# A nanobody against a HEAT repeat protein

One leucine, on a helix of a HEAT repeat domain-containing protein from Chromobacterium vaccinii, lies where two loops of our starting nanobody meet. All structures and binding outcomes here come from computation, and none has been measured.

Target: MQFLPEENYSKEEAKVISKSDDKLLICKMLTSLSNIDDFEWTQSFLLTHIGDEDLDINRCAIYGLAGVARNFGKIDKMKFQQAVLDIPAKHAEELEGVIQDALDDFAIYTQHGRLG

Starting nanobody: QVQLQESGGGLVQAGGSLRLSCAASGRTDSIDEVGWFRQAPGKEREFVAAIFVRLGVTKYVDSVKGRFTISRDNSKNTVYLEMNSLKPEDTAVYYCGAILSFRVRYYRPSSYDYWGQGTQVTVSS

In silico complex, binder last:
């Protein structure tokens, strides 16, 4: 089933929100960001948040990238893998499941999935 | 399905160098990560270095950064650990391990699907 996300945030709004101290709003923005019609910008912006010191921000950025794969039908899997290798070890323990789920989603939505 | 064999261990004086080899056979095209671990008597097997063979990314434990280098052969069936400026505390049995899929917890032994038998490195004062 194809889901078309609502257009909730501009690039400029995303930049402002990302600098705020409102974690819930940041996560809402990151998970919705794939509705911006600019694959390269959106993927790059989300990738920069994978290394955040806050565990929840990391998780939401990964969810956002799964959304990019779903909405655009493409993702740079190698850049994703390189980015998650730079997260702090303390977060890697908590995020491995989320990371593996995202990699599975990439395979499904970019037409590399065998069963999808 | 994958066999790993370490070699290159031995006795060396402090400040010396050794190069360990991890030769892989079997379904080697399935390997995503190769890691080196070490185990001193009475201690747990600890992470030393890893290489993500498809990405070309290398990782090291802090105590070996600048002294050890992990690399792979162009044939892609052998991974090396070049150990320079060796210290007595580097004395251990060194094991190589392989992971068949991408894992972010490369530093944990439990992530590894296959192991070699180990090679002894002894660094004397």
């Amino acid at each position: 089933m194809q889901f078309l996300p609502e257009e909730n945030y501009s690039k400029e709004e995303a930049k402002v929100i990302s600098k705020s101290d409102d974690k819930l709003l940041i996560c809402k923005m990151l998970t919705s960001l794939s509705n911006i019609d600019d694959f390269e910008w959106t993927q790059s912006f989300l990738l920069t948040h994978i290394g955040d010191e806050d565990l929840d921000i990391n998780r939401c950025a990964i969810y956002g990238l799964a959304g990019v794969a779903r909405n655009f039908g493409k993702i740079d899997k190698m850049k994703f893998q390189q980015a998650v290798l730079d997260i702090p070890a303390k977060h890697a323990e908590e995020l491995e499941g989320v990371i593996q789920d995202a990699l599975d989603d990439f395979a499904i939505y970019t037409q590399h999935g065998r069963l999808g | 399905q994958v066999q790993l064999q370490e070699s290159g261990g031995g006795l060396v004086q402090a400040g010396g160098s050794l190069r360990l080899s991890c030769a892989a056979s079997g379904r080697t095209d399935s390997i995503d990560e190769v890691g080196w671990f070490r185990q001193a008597p009475g201690k747990e097997r600890e992470f030393v270095a890893a290489i993500f063979v498809r990405l070309g990314v290398t990782k090291y434990v802090d105590s070996v950064k600048g002294r050890f280098t992990i690399s792979r052969d162009n044939s892609k069936n052998t991974v090396y650990l070049e150990m320079n400026s060796l210290k007595p505390e580097d004395t251990a049995v060194y094991y190589c391990g392989a992971i068949l899929s991408f894992r972010v917890r490369y530093y944990r032994p439990s992530s590894y699907d296959y192991w070699g038998q180990g090679t002894q490195v002894t660094v004397s004062s």

Numbering runs sequentially along each chain, with no antibody scheme. That leucine is the target's L85, and around it gather the binder's F52, V57 and K59 from CDR2 and F102 and Y106 from CDR3. Further along, the binder's R105 and R108 face the target's acidic E93 and E96. Each variant is built on the current lead, initially this starting design, and compared with it.

## Variant 1

Can we make L55Q+R108H without losing binding?

Prediction: No, binding likely drops sharply. In the lead, CDR2's L55 rests against the target's M78 and Q81, while CDR3's R108 forms a salt bridge with the target's E93. Glutamine is more polar than leucine, and histidine is short and mostly neutral. The variant cannot be placed reliably, and either mutation could be responsible.

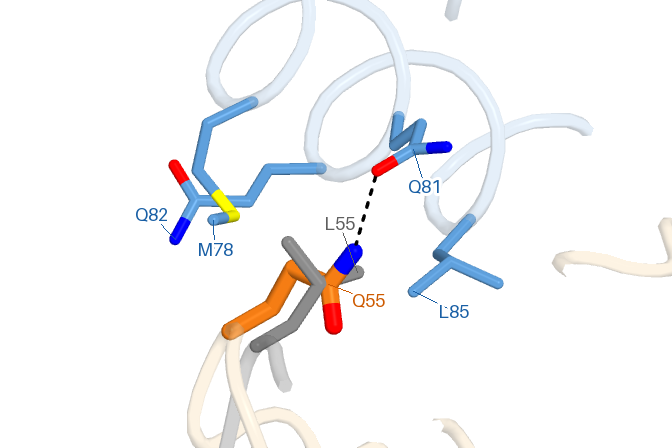
L55Q near the target's M78, Q81, Q82 and L85, with the old side chain gray, the new one orange and target residues blue. Each close-up shows one of several predicted models, with close polar atoms joined by dashes; the text counts only contacts that most of the models share.

## Variant 2

Should we expect F102D to boost binding?

Prediction: No, expect a decline. The binder's F102 lies against the target's Q81, V84 and L85, and its backbone hydrogen-bonds to Q100. With aspartate, the nanobody sits differently, and this residue only grazes the target's E7, S32 and N35. A small, charged side chain probably suits the largely nonpolar patch poorly.

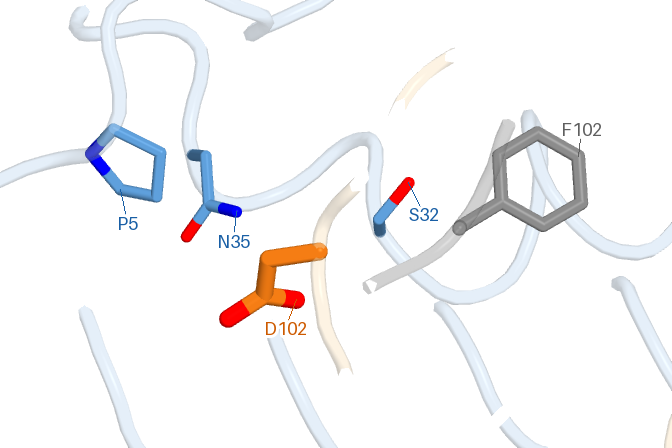
F102D near the target's P5, S32 and N35, with the old binder laid onto the new pose.

## Variant 3

Does F52W+K59H outperform the current lead?

Prediction: No, it falls far short, with no dependable pose. Both binder residues normally touch the target's L85, and K59 also hydrogen-bonds to its backbone and pairs with D86. Tryptophan may crowd the leucine, or histidine may lack lysine's reach and charge.

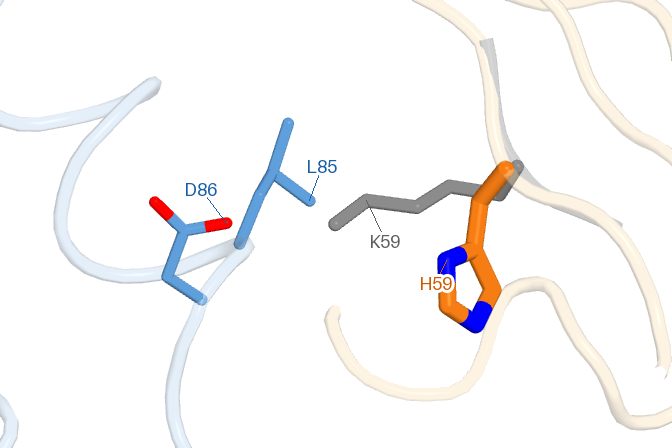
K59H beside the target's L85 and D86, laid onto the earlier pose.

## Variant 4

Which way does binding move with R54V+R103Q?

Prediction: Downward. The binder's R54 brushes the target's M78, as does valine. R103 skims the target's E96 and Q100, and glutamine only Q100. Larger changes appear nearby: the binder's K59 loses its salt bridge to D86, V104 leaves V84, and R105 no longer nestles against E93. Peripheral residues may influence how their neighbours sit.

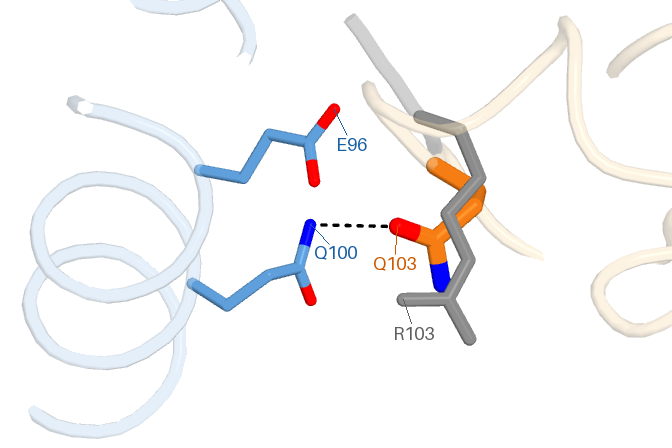
R103Q near the target's E96 and Q100.

## Variant 5

How would F102N+R103N change the interaction?

Prediction: It would weaken it greatly, leaving no trustworthy pose. Asparagine replaces both the binder's ring against the target's Q81, V84 and L85 and the lightly engaged arginine next door. Losing that nonpolar surface is a plausible cause, though the mutations cannot be separated.

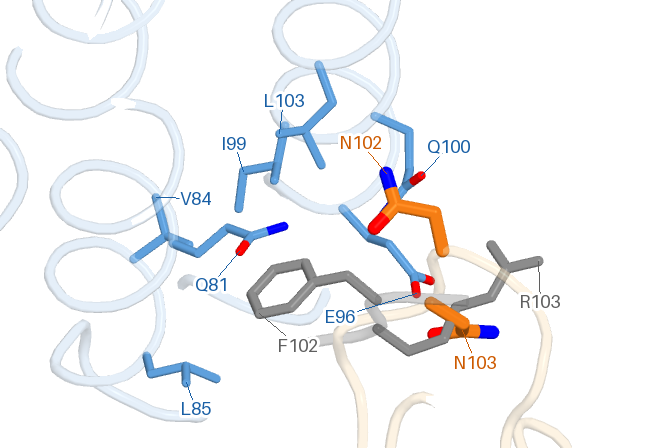
F102N+R103N laid onto the earlier pose, among the target's Q81, V84, L85, E96, I99, Q100 and L103.

## Variant 6

Is F52Y+R103P safe for binding?

Prediction: No, a steep drop is likely, and the pose is unresolved. Tyrosine adds a hydroxyl to the binder ring touching the target's L85. Proline restricts the CDR3 backbone immediately after F102. Either could disturb the fit.

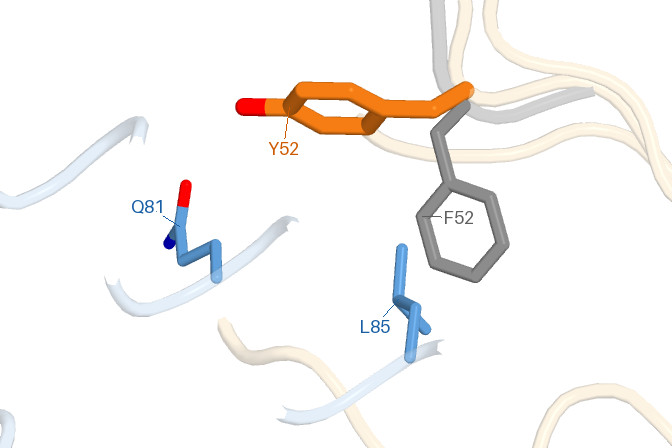
F52Y beside the target's Q81 and L85, laid onto the earlier pose.

## Variant 7

Is a boost likely from F52W+R105Y?

Prediction: No, expect a large decline. Tryptophan again enlarges the binder's ring beside the target's L85, while tyrosine removes R105's salt bridges to the target's E93 and E96. With two changes and no reliable placement, we cannot tell whether those bridges matter.

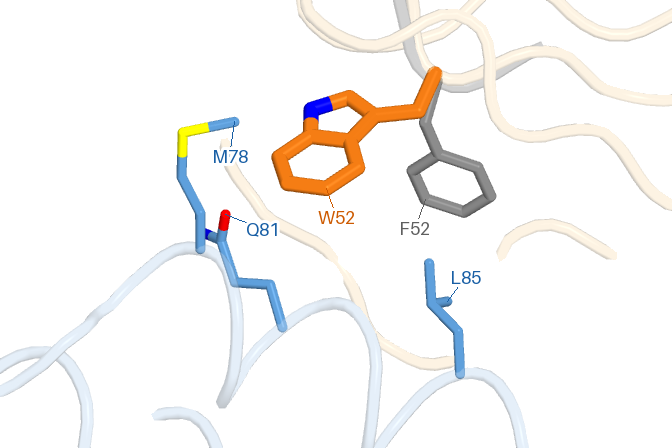
F52W near the target's M78, Q81 and L85, laid onto the earlier pose.

## Variant 8

Is it fair to say that R105Y+Y106H beats the current lead?

Prediction: No, it underperforms by a wide margin, without a convincing pose. Besides giving up the same salt bridges, it swaps the binder's Y106, which leans on the target's L85, for a smaller, more polar ring. Either change may contribute.

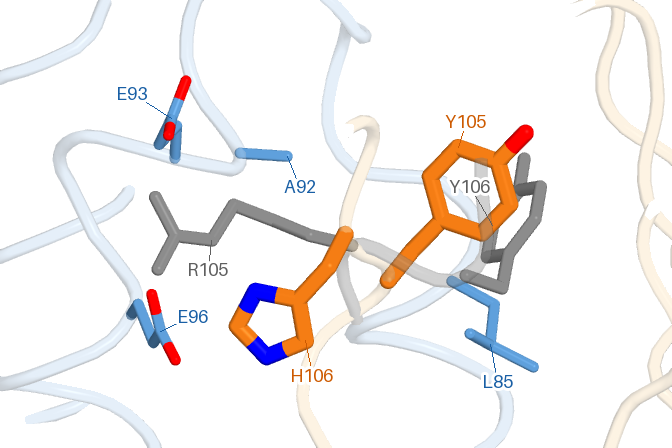
R105Y+Y106H with the target's L85, A92, E93 and E96.

## Variant 9

In which direction does R103Y take binding?

Prediction: Steeply downward, and the pose becomes uncertain. The binder's R103 has only glancing contact with the target's E96 and Q100, so lost contacts do not explain this. Perhaps a bulky ring fits poorly at this point in the loop.

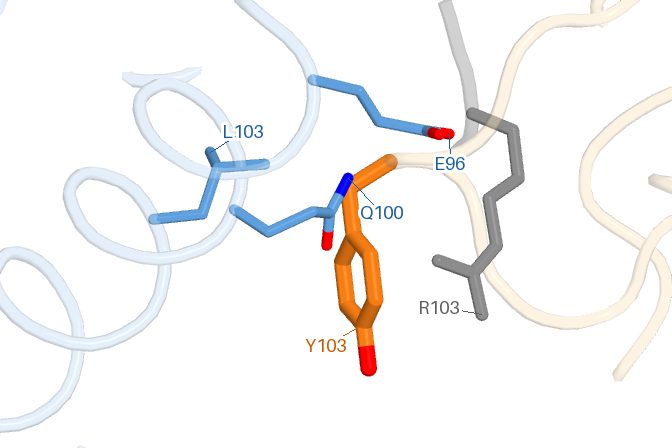
R103Y near the target's E96, Q100 and L103, laid onto the earlier pose.

## Variant 10

What would F52I+Y107D do to the interaction?

Prediction: It would weaken it severely, and no credible pose emerges. Isoleucine replaces the binder's flat ring against the target's L85. The binder's Y107 touches the target's A89 and hydrogen-bonds to E93, so aspartate there could be repelled by the glutamate. Neither mutation is isolated.

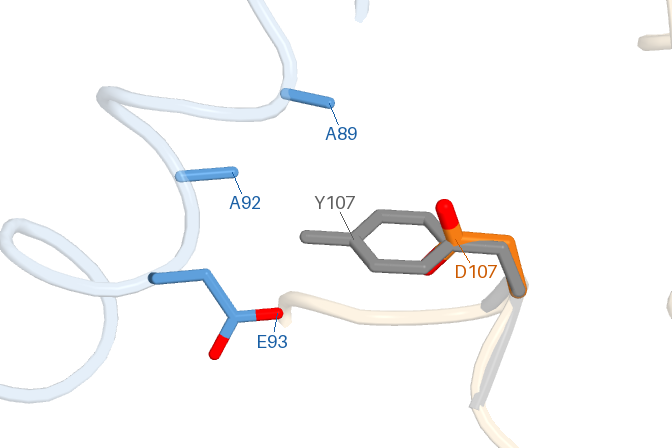
Y107D near the target's A89, A92 and E93, laid onto the earlier pose.

## Variant 11

Can we introduce Y106S and keep binding?

Prediction: No, binding likely falls a long way. This single mutation removes a binder ring that covers the target's L85, and the nanobody no longer settles reliably. Serine is probably too small to shield the leucine or support the loop.

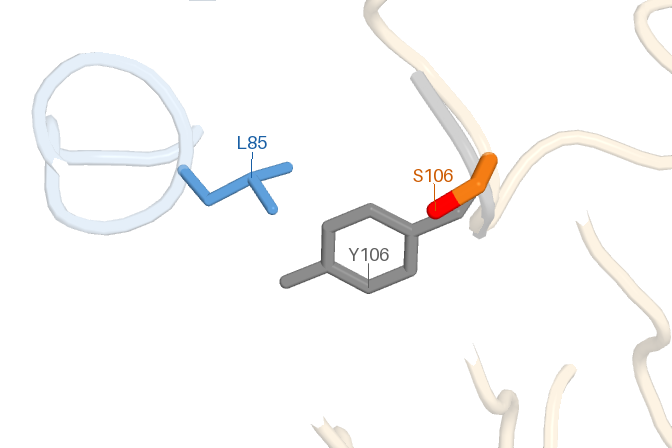
Y106S beside the target's L85, laid onto the earlier pose.

## Variant 12

Should F102M+R108N raise binding?

Prediction: No, expect a major decline, with the pose in doubt. Methionine stays nonpolar but lacks the ring that the binder sets against the target's V84 and L85. Asparagine cannot reproduce R108's salt bridge to the target's E93. Both losses could matter.

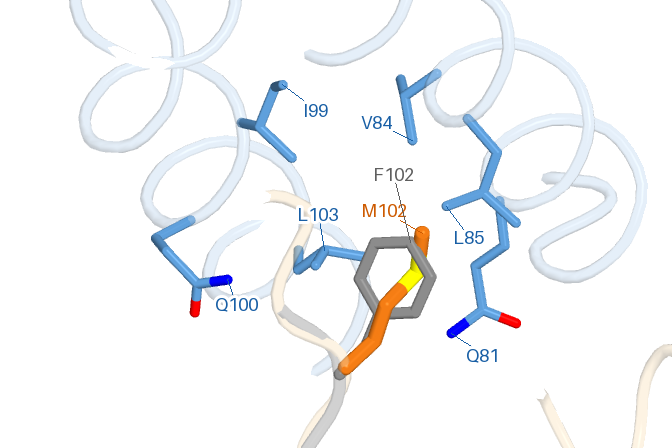
F102M among the target's Q81, V84, L85, I99, Q100 and L103.

## Variant 13

Does V57T+R103S do better than the current lead?

Prediction: Yes, it outperforms it. Threonine, shaped like valine, keeps CDR2's contact with the target's L85 and adds a hydrogen bond to Q82. Serine at binder position 103 just brushes the target's E96. The gain comes although the binder's K59 loses its bridge to D86 and V104 loses touch with V84 and I99. The new hydrogen bond may help, but the credit belongs to the pair, which carries forward in the new lead.

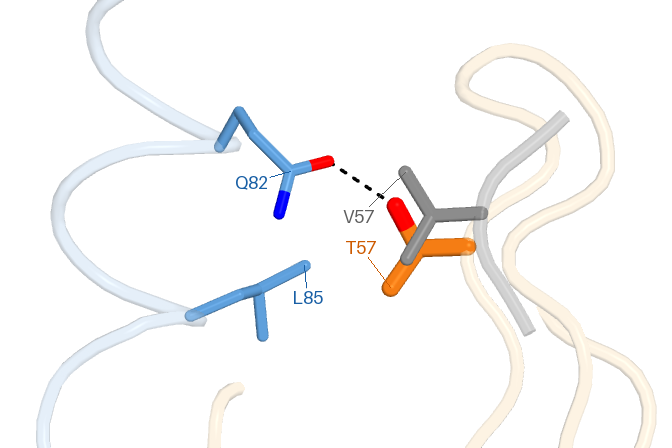
V57T beside the target's Q82 and L85.

## Variant 14

Where does binding go with R105L?

Prediction: Upward. The binder gives up salt bridges to the target's E93 and E96, yet leucine still lies against both and also reaches A92. The K59 bridge and V104 contacts just lost return, while the binder's Y107 drops its hydrogen bond to E93.

Why might leucine suit an acidic patch? Glutamate has a nonpolar stem, and exposed salt bridges often contribute little because water competes for the charges. A compact nonpolar side chain may simply seat the loop better. R105L joins the lead.

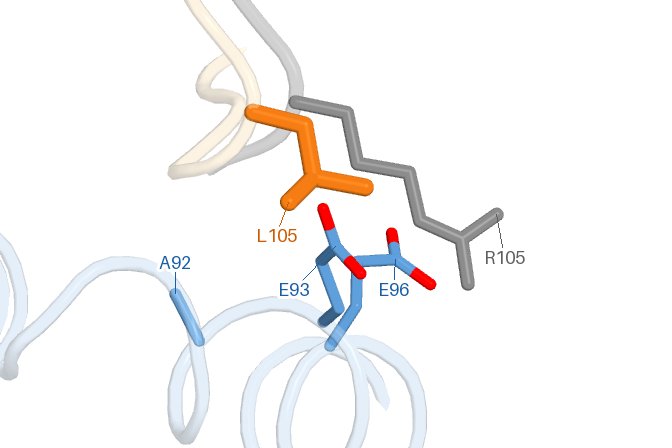
R105L against the target's A92, E93 and E96.

## Variant 15

How would E33S+S101R alter the interaction?

Prediction: It would strengthen it. The binder's S101 has no steady target contact, whereas arginine lies along the target's Q100, hydrogen-bonds to it and forms a salt bridge with D104. The binder's S103 and the backbone of V104 gain hydrogen bonds to the target's E96, though Y107 loses one to the backbone of A89.

CDR1 position 33 makes no steady contact before or after. Arginine is the likelier contributor, but removing a negative charge near an acidic target could also help. Both mutations enter the lead.

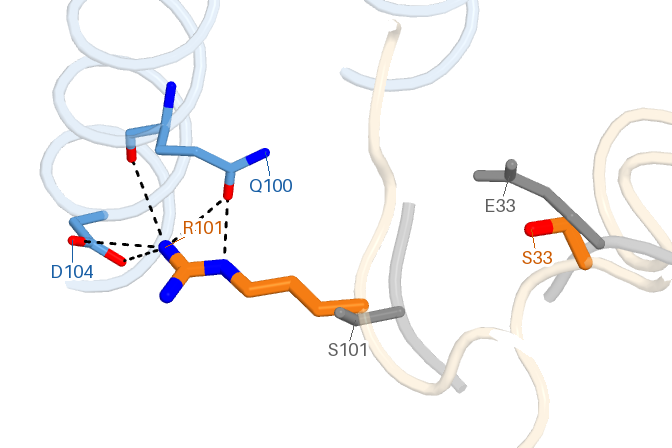
S101R+E33S with the target's Q100 and D104.

## Variant 16

Can we make F52V+F102V at no cost to binding?

Prediction: No, binding likely drops. The binder's V52 still touches the target's L85. V102 keeps the target's Q81 and L103 and the backbone bond to Q100, but loses V84 and L85. The binder's K59 also parts from the L85 side chain and D86, and R101 loses its hydrogen bond to Q100. A new one from the binder's D32 to Q81 does not compensate. The valines seem too small to fill in for the rings.

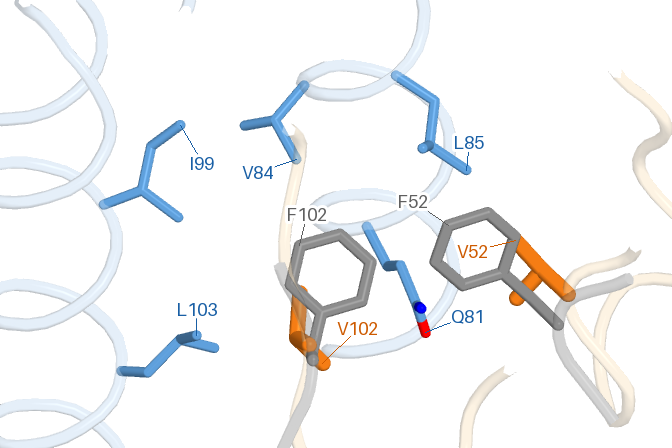
F102V+F52V near the target's Q81, V84, L85, I99 and L103.

## Variant 17

Should we expect stronger binding from F102T+R108Y?

Prediction: No, expect a large decline. The binder's T102 hydrogen-bonds to the target's Q81 and keeps the backbone bond to Q100, but abandons V84, L85 and L103. Y108 touches and hydrogen-bonds to the target's E93 in place of the salt bridge. The new polar contacts apparently cannot repay these combined losses.

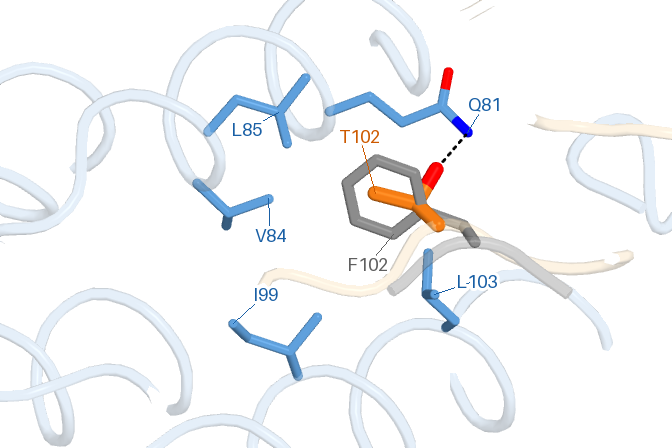
F102T near the target's Q81, V84, L85, I99 and L103.

## Variant 18

Does F52E outperform the current lead?

Prediction: No, it underperforms. Glutamate still touches the target's L85, and the binder's T57 gains packing against Q82, so the contacts alone do not explain the loss. Placing a charge against leucine, near the target's acidic D86, is probably unfavorable.

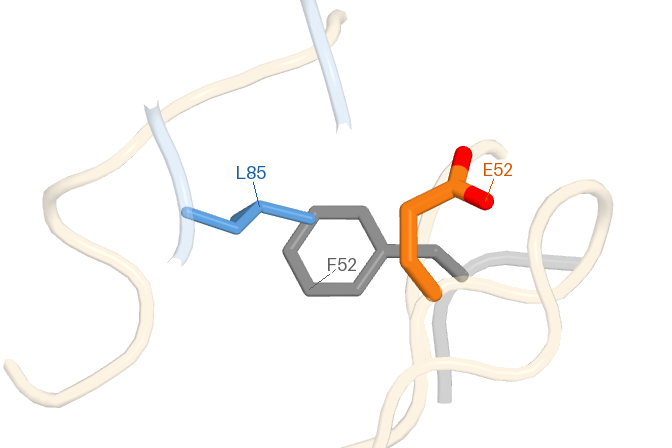
F52E beside the target's L85.

## What this target wants

The best design is variant 15, carrying E33S+V57T+S101R+R103S+R105L. It is predicted to bind far better than the start, with a confidently modelled interface.

Final nanobody: QVQLQESGGGLVQAGGSLRLSCAASGRTDSIDSVGWFRQAPGKEREFVAAIFVRLGTTKYVDSVKGRFTISRDNSKNTVYLEMNSLKPEDTAVYYCGAILRFSVLYYRPSSYDYWGQGTQVTVSS

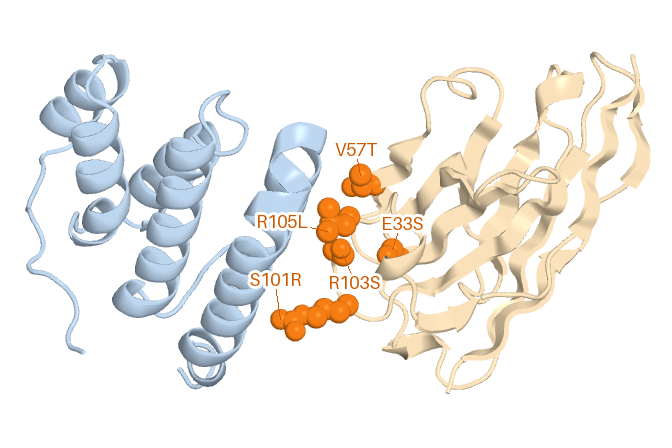
The final complex, with the target pale blue, the binder pale orange and side chains that differ from the start as orange spheres.

At the centre, the predictions favor aromatic cover for the target's L85 from the binder's F52, F102 and Y106, with F102 also reaching V84 and L103. Single mutations support all three. Nonpolar L55 beside the target's M78 and V104 against V84 and I99 extend this surface, and leucine is preferred to arginine at binder position 105, against A92, E93 and E96.

Around that centre, they favor polar partners: the binder's T57 for the target's Q82, a small S103 for E96, and the long, positive K59, R101 and R108 for D86, D104 and E93, respectively. Support here is less direct, because these residues were introduced or replaced only in pairs of mutations.

The predictions argue against acidic side chains at binder positions 52 and 102, shrinking the rings around the target's L85, and tyrosine at binder position 103.